# Side-chain swaps at the interface between a nanobody and HypA

The target was the hydrogenase maturation factor HypA from Actinomycetota: MHELALCRSIARIAEQHRAGRGVERVGVRLGALRQAVPEALERCWSVVTRGTGLAGSALVFEIVPLVVRCTACGSRTRLREVWLRCDACGSVDVDVVAGDEFVLTYLDLADDAGCAVDAGRAARPGGGH

The starting nanobody, numbered sequentially rather than by an antibody scheme, was: QVQLVESGGGSVQAGGSLRLSCAASGVTSNIYSMGWFRQAPGKQREFVAAINVRTGSTYYADSVKGRFTITRDNAKNTMYLQMDSLKPEDTAVYYCNATSLSVFEPVKKYWGQGTQVTVSS

Structure prediction before any mutation:
């Protein structure tokens, strides 16, 4: 299940950053290309975090629309389906310019001093180091 | 970690036919589309045809519509390009392409080494 794998990754990163403190909210910027369903993510989050220091925390999502740019004709397309293709010329040789995000953006701590999270690198899926 | 190997290129007279194959190996479960591109000397690589692996939907460049047919053998992770009514302007190196979607990684594109197609007058 895609949502379970995403939640396990988010939880691992949140555990690293909470430094033993309780967590109220975990903010995530998630590109539409990830095809995550918010209700399924929430269910998976409760399962993944049960019995951990993240238990009872909420996931808060920002969904980023999928936009591609065609390398053949230069046109930008906002895609409603995950079929990476230029609507203008039909080419599948496109670059993703938005909607491939997977970033933990913030961590709201319970009853403790705030903890800033560097979300850009920490939450990023392992995509070619 | 996907490897693509093209085969089936060669020389043919104008009006003839060739069939290209592209075999995918490695971690292929995340491949969602495959396609063919071509590059003639001194020109940019151009799109030829693509197939959505999940739905079977196909797309063709205008220059090859009606002459080329892309298909896929589901059992073998192999894509084919049947090229009929070949013209000298179809002469190029043909590259197999695959695009993968992964839960944890950005969209990845994979390219084969290319196979030469030469069409003589």
């Amino acid at each position: 299940m895609h949502e379970l794998a995403l939640c396990r990754s988010i939880a691992r990163i949140a555990e690293q950053h909470r430094a033993g403190r309780g967590v109220e909210r975990v903010g995530v910027r998630l590109g539409a290309l990830r095809q995550a369903v918010p209700e399924a993510l929430e269910r998976c989050w409760s399962v993944v975090t049960r019995g951990t220091g993240l238990a009872g925390s909420a996931l808060v999502f920002e969904i980023v629309p999928l936009v591609v740019r065609c390398t053949a004709c230069g046109s930008r397309t906002r895609l409603r389906e995950v079929w990476l293709r230029c609507d203008a010329c039909g080419s599948v040789d496109v670059d993703v310019v938005a909607g491939d995000e997977f970033v933990l953006t913030y961590l709201d701590l319970a009853d403790d001093a705030g903890c800033a999270v560097d979300a850009g690198r920490a939450a990023r899926p392992g995509g070619g180091h | 970690q996907v490897q693509l190997v093209e085969s089936g290129g060669g020389s043919v007279q104008a009006g003839g036919s060739l069939r290209l194959s592209c075999a995918a190996s490695g971690v292929t479960s995340n491949i969602y589309s495959m396609g063919w591109f071509r590059q003639a000397p001194g020109k940019q690589r151009e799109f030829v045809a693509a197939i959505n692996v999940r739905t079977g939907s196909t797309y063709y460049a205008d220059s090859v519509k009606g002459r080329f047919t892309i298909t896929r053998d589901n059992a073998k992770n192999t894509m084919y390009l049947q090229m009929d009514s070949l013209k000298p302007e179809d002469t190029a190196v043909y590259y197999c392409n695959a695009t993968s979607l992964s839960v944890f990684e950005p969209v990845k594109k994979y390219w084969g080494q290319g196979t030469q197609v030469t069409v003589s007058s």

All structures and binding effects described here were computed predictions, and none was measured in a laboratory.

## CDR1, CDR2 and the target loop around W83

Trial 1 combined S33Q and V53G, with which the binder was predicted to bind far more tightly. Binder S33 had only grazed target W83, whereas Q33 lay against target L84 and hydrogen-bonded to its backbone. Binder Y32 moved its own hydrogen bond from that backbone to target V82. Position 53 made no lasting contact either way, so glutamine's longer reach seemed the likelier cause, although it was not tested alone. The variant became the running best.

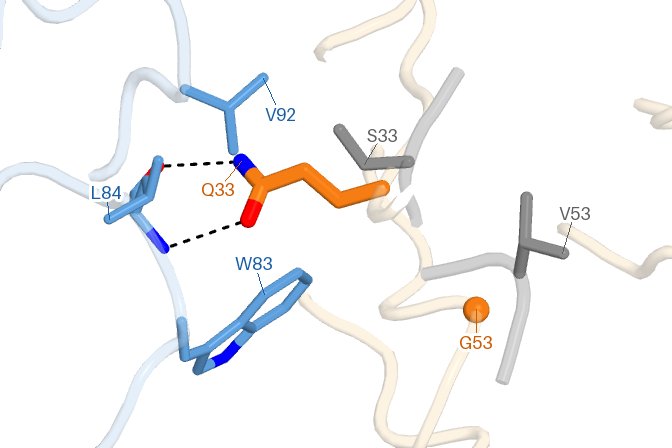
S33Q and V53G with target W83, L84 and V92, showing old side chains in gray, new ones in orange and target residues in blue. The close-ups each come from a single predicted structure, whose polar contacts are dashed; some don't hold up in repeat predictions, and the text doesn't count them.

In trial 2, A50F and K109I were predicted to be strongly detrimental relative to the running best. The variant could not be placed reliably on the target. Binder A50 had sat against target V92, where phenylalanine may not have fitted, and isoleucine could not reproduce the salt bridges from binder K109 to target D93 and D95.

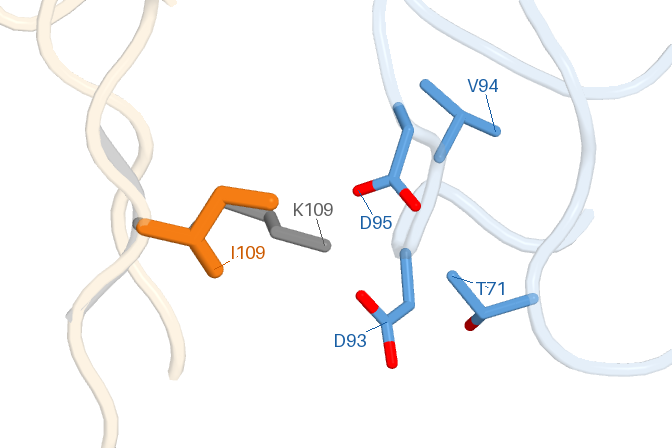
K109I, laid onto the earlier design's pose, with target T71, D93, V94 and D95.

The A50S and Y59F variant of trial 3 was expected to associate much less readily than the running best. Binder A50 had touched target V92, and binder Y59 had rested on target R85 and G90. No dependable pose emerged to explain why adding a hydroxyl at one site and removing one at the other cost so much.

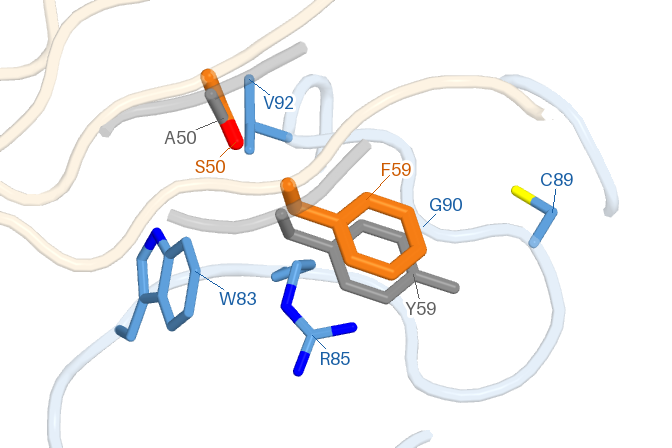
Y59F and A50S with target W83, R85, G90 and V92.

In trial 4, the computed outcome of Y32M, N52T and S57F for target engagement was a loss. Binder M32 gave up tyrosine's hydrogen bond to the target V82 backbone for contact with target L33 and L84. Binder T52 stayed on target W83, while F57 found no stable partner. The pose shifted, and new CDR3 backbone hydrogen bonds apparently failed to offset the separation of binder F47 from target G90 and S91, and of binder A50 from target V92.

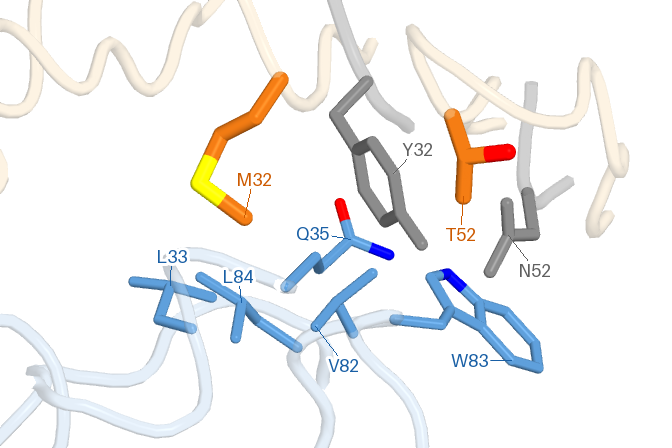
Y32M and N52T with target L33, V82, W83 and L84.

## CDR3 and the target's helices and strand

With L101F and V107W in trial 5, the binder was predicted to bind more tightly. Binder F101 kept leucine's contact with target L33 and added V82. Binder W107 extended from target V96 to D95 and D100, with a backbone hydrogen bond to the latter. The larger rings plausibly buried more surface, and both swaps were carried forward.

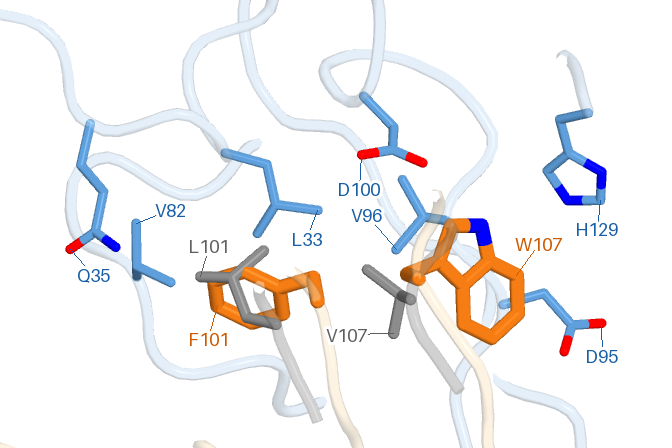
V107W and L101F with target L33, V82, D95, V96 and D100.

Trial 6 introduced Y32Q, F101W and W107V, which were modelled as beneficial relative to the running best. Binder W101 spanned target L33, V82 and now L84, a hydrophobic patch suited to a broad indole ring. Binder Q32 lost tyrosine's contacts with target Q35 and V82, and the restored V107 touched only target V96. Fuller coverage of the patch may have outweighed those losses. All three swaps were kept.

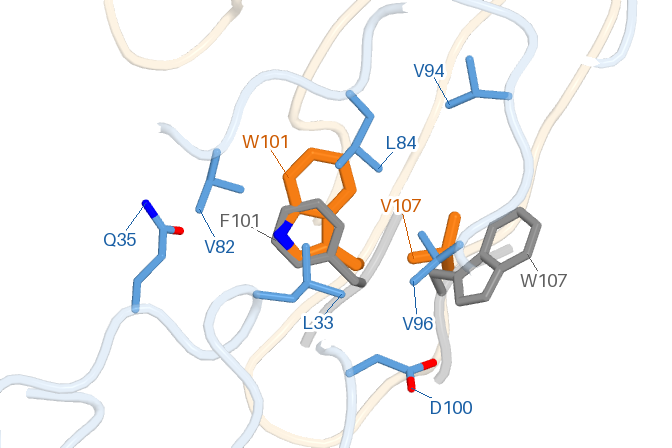
W107V and F101W with target L33, V82, L84 and V96.

The Y59F, V103M and F104L variant of trial 7 was expected to associate more readily than the running best, and replaced it. Binder M103 retained valine's contacts with target H2, L6 and R34 and also reached E3 and A36. Binder L104 stayed on target A5 but exchanged target S9 and F102 for H2 and L6. Flexible aliphatic chains may have fitted this helix better. Binder F59 preserved tyrosine's contacts, suggesting that A50S had been the greater liability in trial 3.

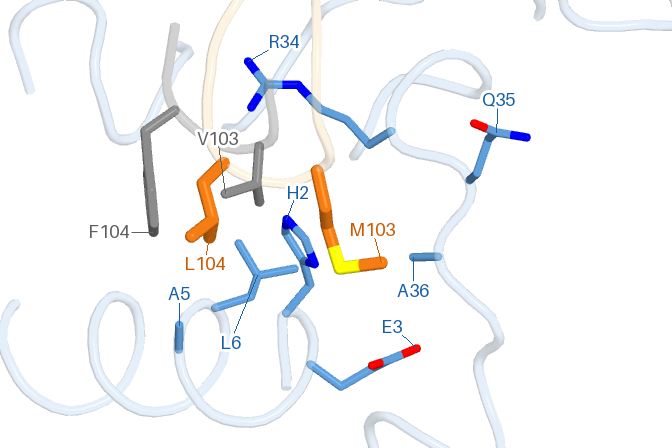
V103M and F104L with target H2, E3, A5, L6 and A36.

## CDR3 together with the face against W83 and V92

In trial 8, the predicted outcome of A50L, E105G and V107T was a large loss of engagement. Binder L50 met target W83 and R85 instead of V92, and framework residues F37 and F47 lost contacts along target S91 to D93. Binder T107 left target V96 and D100 for L84. Bulk at position 50 may have displaced the framework, a cost that new hydrogen bonds, including one from the binder G105 backbone to target R34, did not repay.

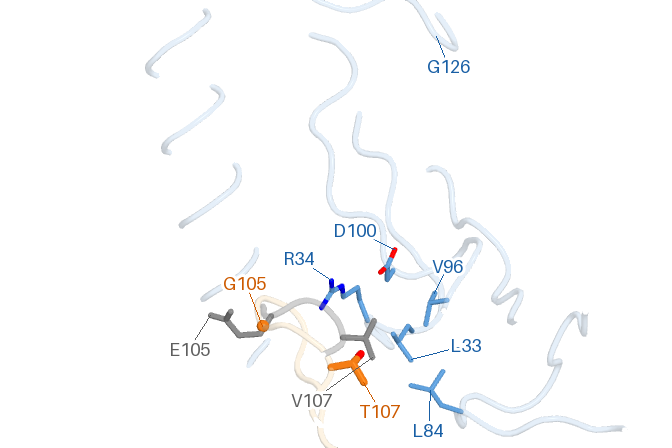
V107T and E105G with target R34, L84, V96 and D100.

With Q33M, F59W and P106Y in trial 9, the modelled binder bound far less tightly. Binder M33 could not supply glutamine's hydrogen bond to the target L84 backbone, a possible cause. Yet binder W59 gained a hydrogen bond to the target G90 backbone, and binder Y106 spread over target R34, D100, R121 and R124, so the contacts did not readily explain the size of the loss.

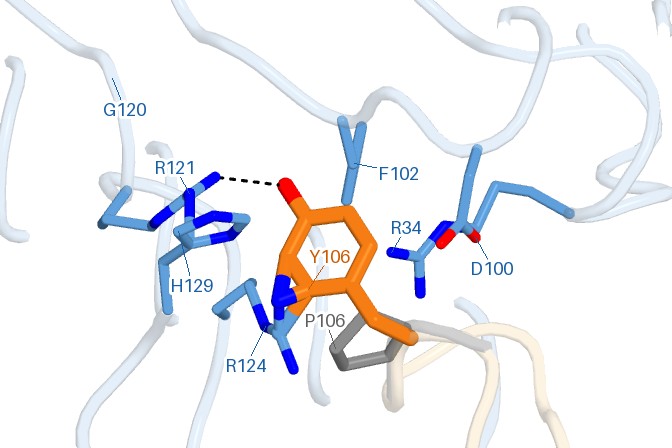
P106Y with target R34, D100, R121 and R124.

Q33S, W101V and M103L, in trial 10, were predicted to be highly detrimental to binding. Binder S33 lost the hydrogen bond to target L84, binder V101 held only L33 of the target's hydrophobic patch, and binder L103 no longer reached target E3 or A36. Each swap shortened a side chain, suggesting that reach mattered, although their shares could not be separated.

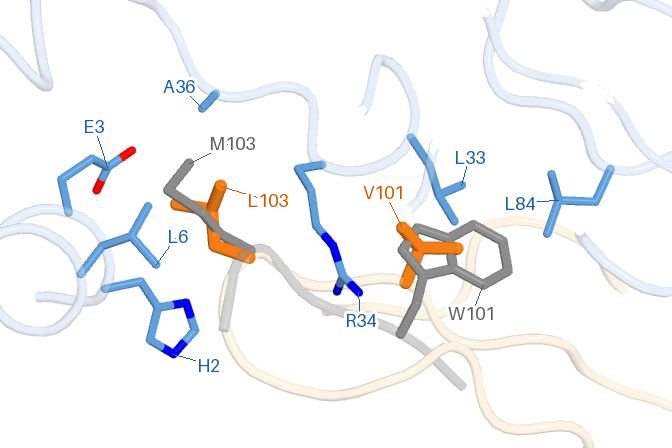
M103L and W101V with target H2, L6, L33, R34 and L84.

Trial 11 produced the S57Y and L104K variant, which was computed to associate much less readily than the running best. Binder Y57 touched target W83 as serine had. Binder K104, however, only brushed the target, where leucine had nestled against H2, A5 and L6. A charge probably suited this largely nonpolar helix face poorly.

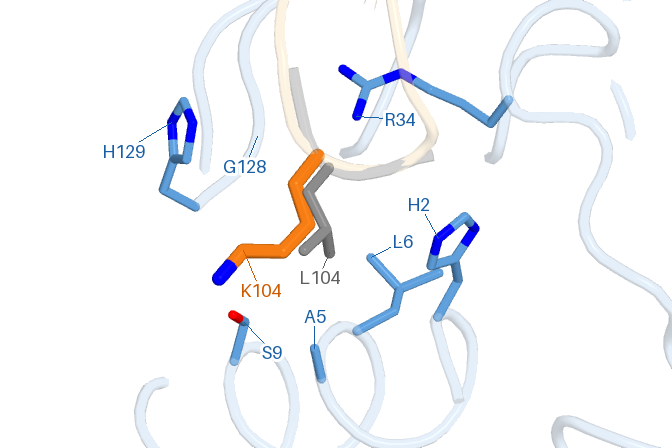
L104K with target H2, A5, L6, S9 and R34.

For F59I, W101R and P106L in trial 12, the predicted outcome was a large loss. No trustworthy pose was obtained, leaving only the old contacts as evidence. Binder P106 had scarcely met the target, so the likelier causes were removal of the F59 ring from target W83, R85 and G90, and introduction of a charge where binder W101 had covered hydrophobic residues.

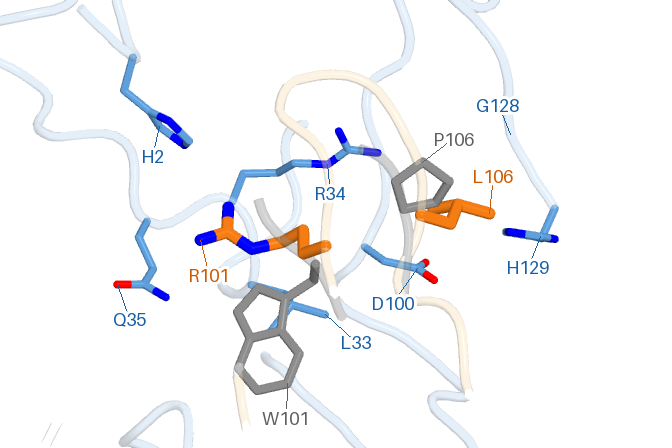
W101R and P106L with target L33, R34, Q35 and D100.

## The CDR3 tip and target H2

With R54L and L104R in trial 13, the binder was expected to bind less tightly. Binder position 54 had little contact before or after. Binder R104 still lay against target H2 and A5 but lost L6, which, like the lysine result, suggested a preference for a nonpolar residue there.

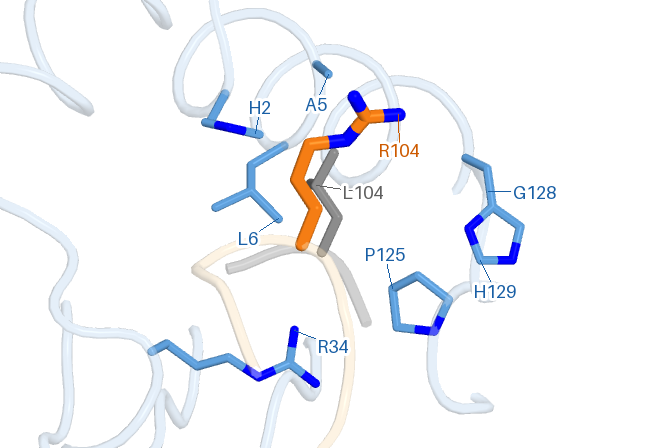
L104R with target H2, A5 and L6.

In trial 14, M103W, E105Y and V107F were modelled as detrimental relative to the running best. Binder W103 hydrogen-bonded to target H2 but gave up E3 and A36. Binder Y105 remained peripheral, and F107 added target L33 and L84. Meanwhile binder L104 lost target H2, and binder S57 and F59 lost target W83, so the added bulk may have unsettled other contacts.

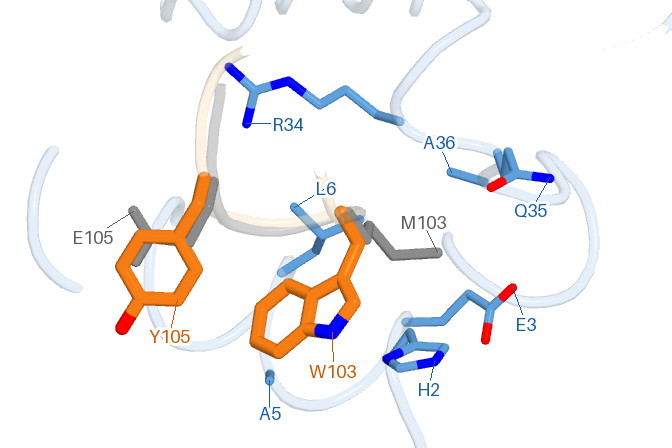
M103W and E105Y with target H2, E3, L6, R34 and A36.

The R54Q and S102N variant of trial 15 was predicted to associate about as readily as the running best, which was retained. Both binder positions had been marginal, and now Q54 hydrogen-bonded to target Q35 and N102 to target H2. Such bonds may merely have replaced those made with water.

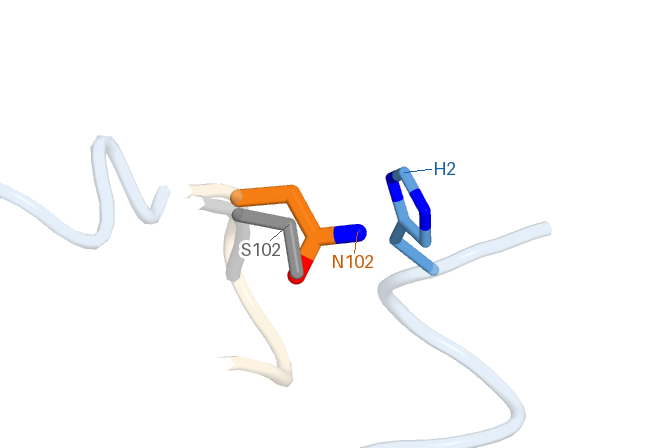
S102N with target H2.

## The target segment from V92 to D100

In trial 16, the computed outcome of A50V, P106E and K109R was a large loss of engagement. Binder R109 hydrogen-bonded to the target V92 and V94 backbone but, despite its conserved charge, lacked lysine's salt bridges to target D93 and D95. Binder E106 made no lasting contact. Binder V50 kept target V92 and added W83, while binder F47 lost target V92 and binder F37 lost target D93. Either crowding or the missing salt bridges could have been responsible.

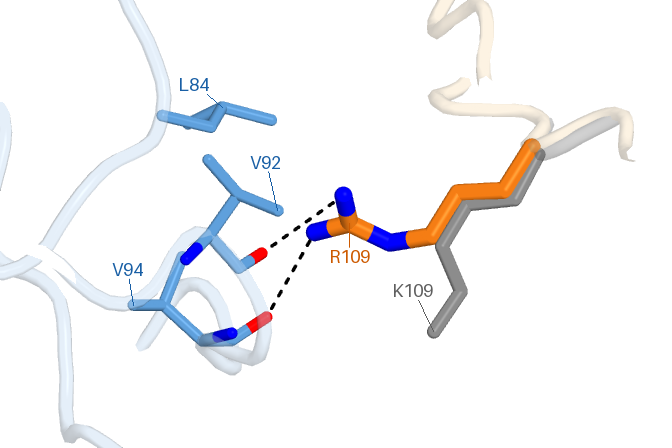
K109R, with the old binder laid onto the new pose, beside target L84, V92 and V94.

With A50S, F59Q and V107K in trial 17, the binder was predicted to bind far less tightly. Binder S50 only skimmed target V92, although Q59 kept the ring's partners. Binder K107 retained target V96 but lost the backbone hydrogen bond to target D100, and binder K109 lost its bond to the target V94 backbone. Polar residues probably made poor neighbours for target V92 and V96.

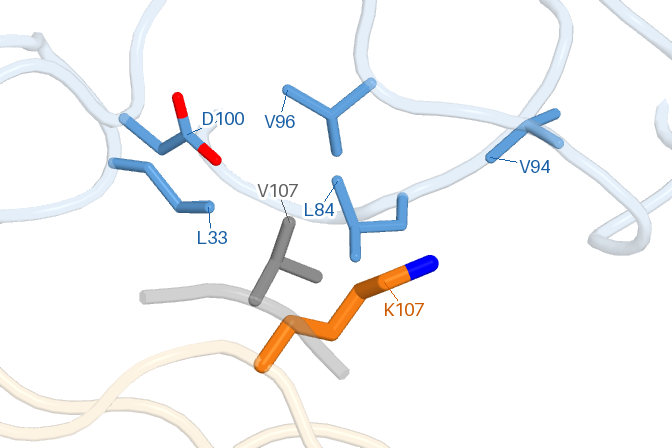
V107K with target L84, V94, V96 and D100.

## The interface as a whole

The overall best design came from trial 7 and was predicted to bind far better than the start. It carried Y32Q, S33Q, V53G, Y59F, L101W, V103M and F104L.

Its sequence was: QVQLVESGGGSVQAGGSLRLSCAASGVTSNIQQMGWFRQAPGKQREFVAAINGRTGSTFYADSVKGRFTITRDNAKNTMYLQMDSLKPEDTAVYYCNATSWSMLEPVKKYWGQGTQVTVSS

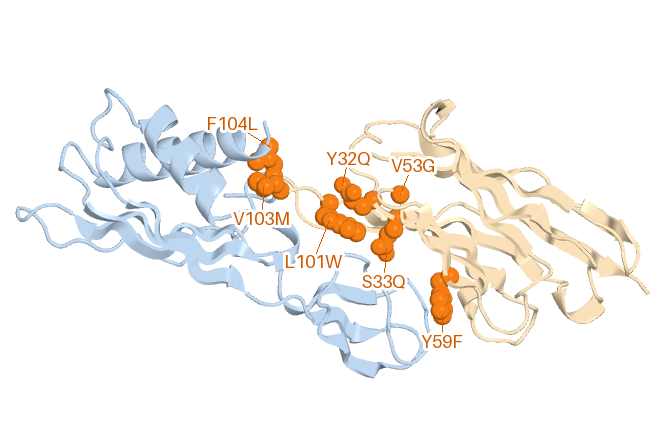
The final complex, with the target in pale blue, the binder in pale orange and side chains that differ from the start as orange spheres.

Because swaps were always made in groups, the preferences of single positions remained inferences. In CDR3, the predictions favored tryptophan at 101 across target L33, V82 and L84, with methionine at 103 and leucine at 104 against the target's N-terminal helix. Along the target strand, valine at binder 107 sufficed against V96, and lysine at binder 109 paired with target D93 and D95.

Against the target loop, they favored glutamine at binder 33 to bond with the L84 backbone, phenylalanine or tyrosine at binder 59 over W83, R85 and G90, and alanine at binder 50 beside V92, where framework F37 and F47 also rested. Every variant that replaced this alanine fared far worse. The predictions also argued against charges at binder 101, 104 or 107, shorter side chains at 33, 101 and 103, replacement of K109, and new peripheral contacts gained at the expense of these central ones.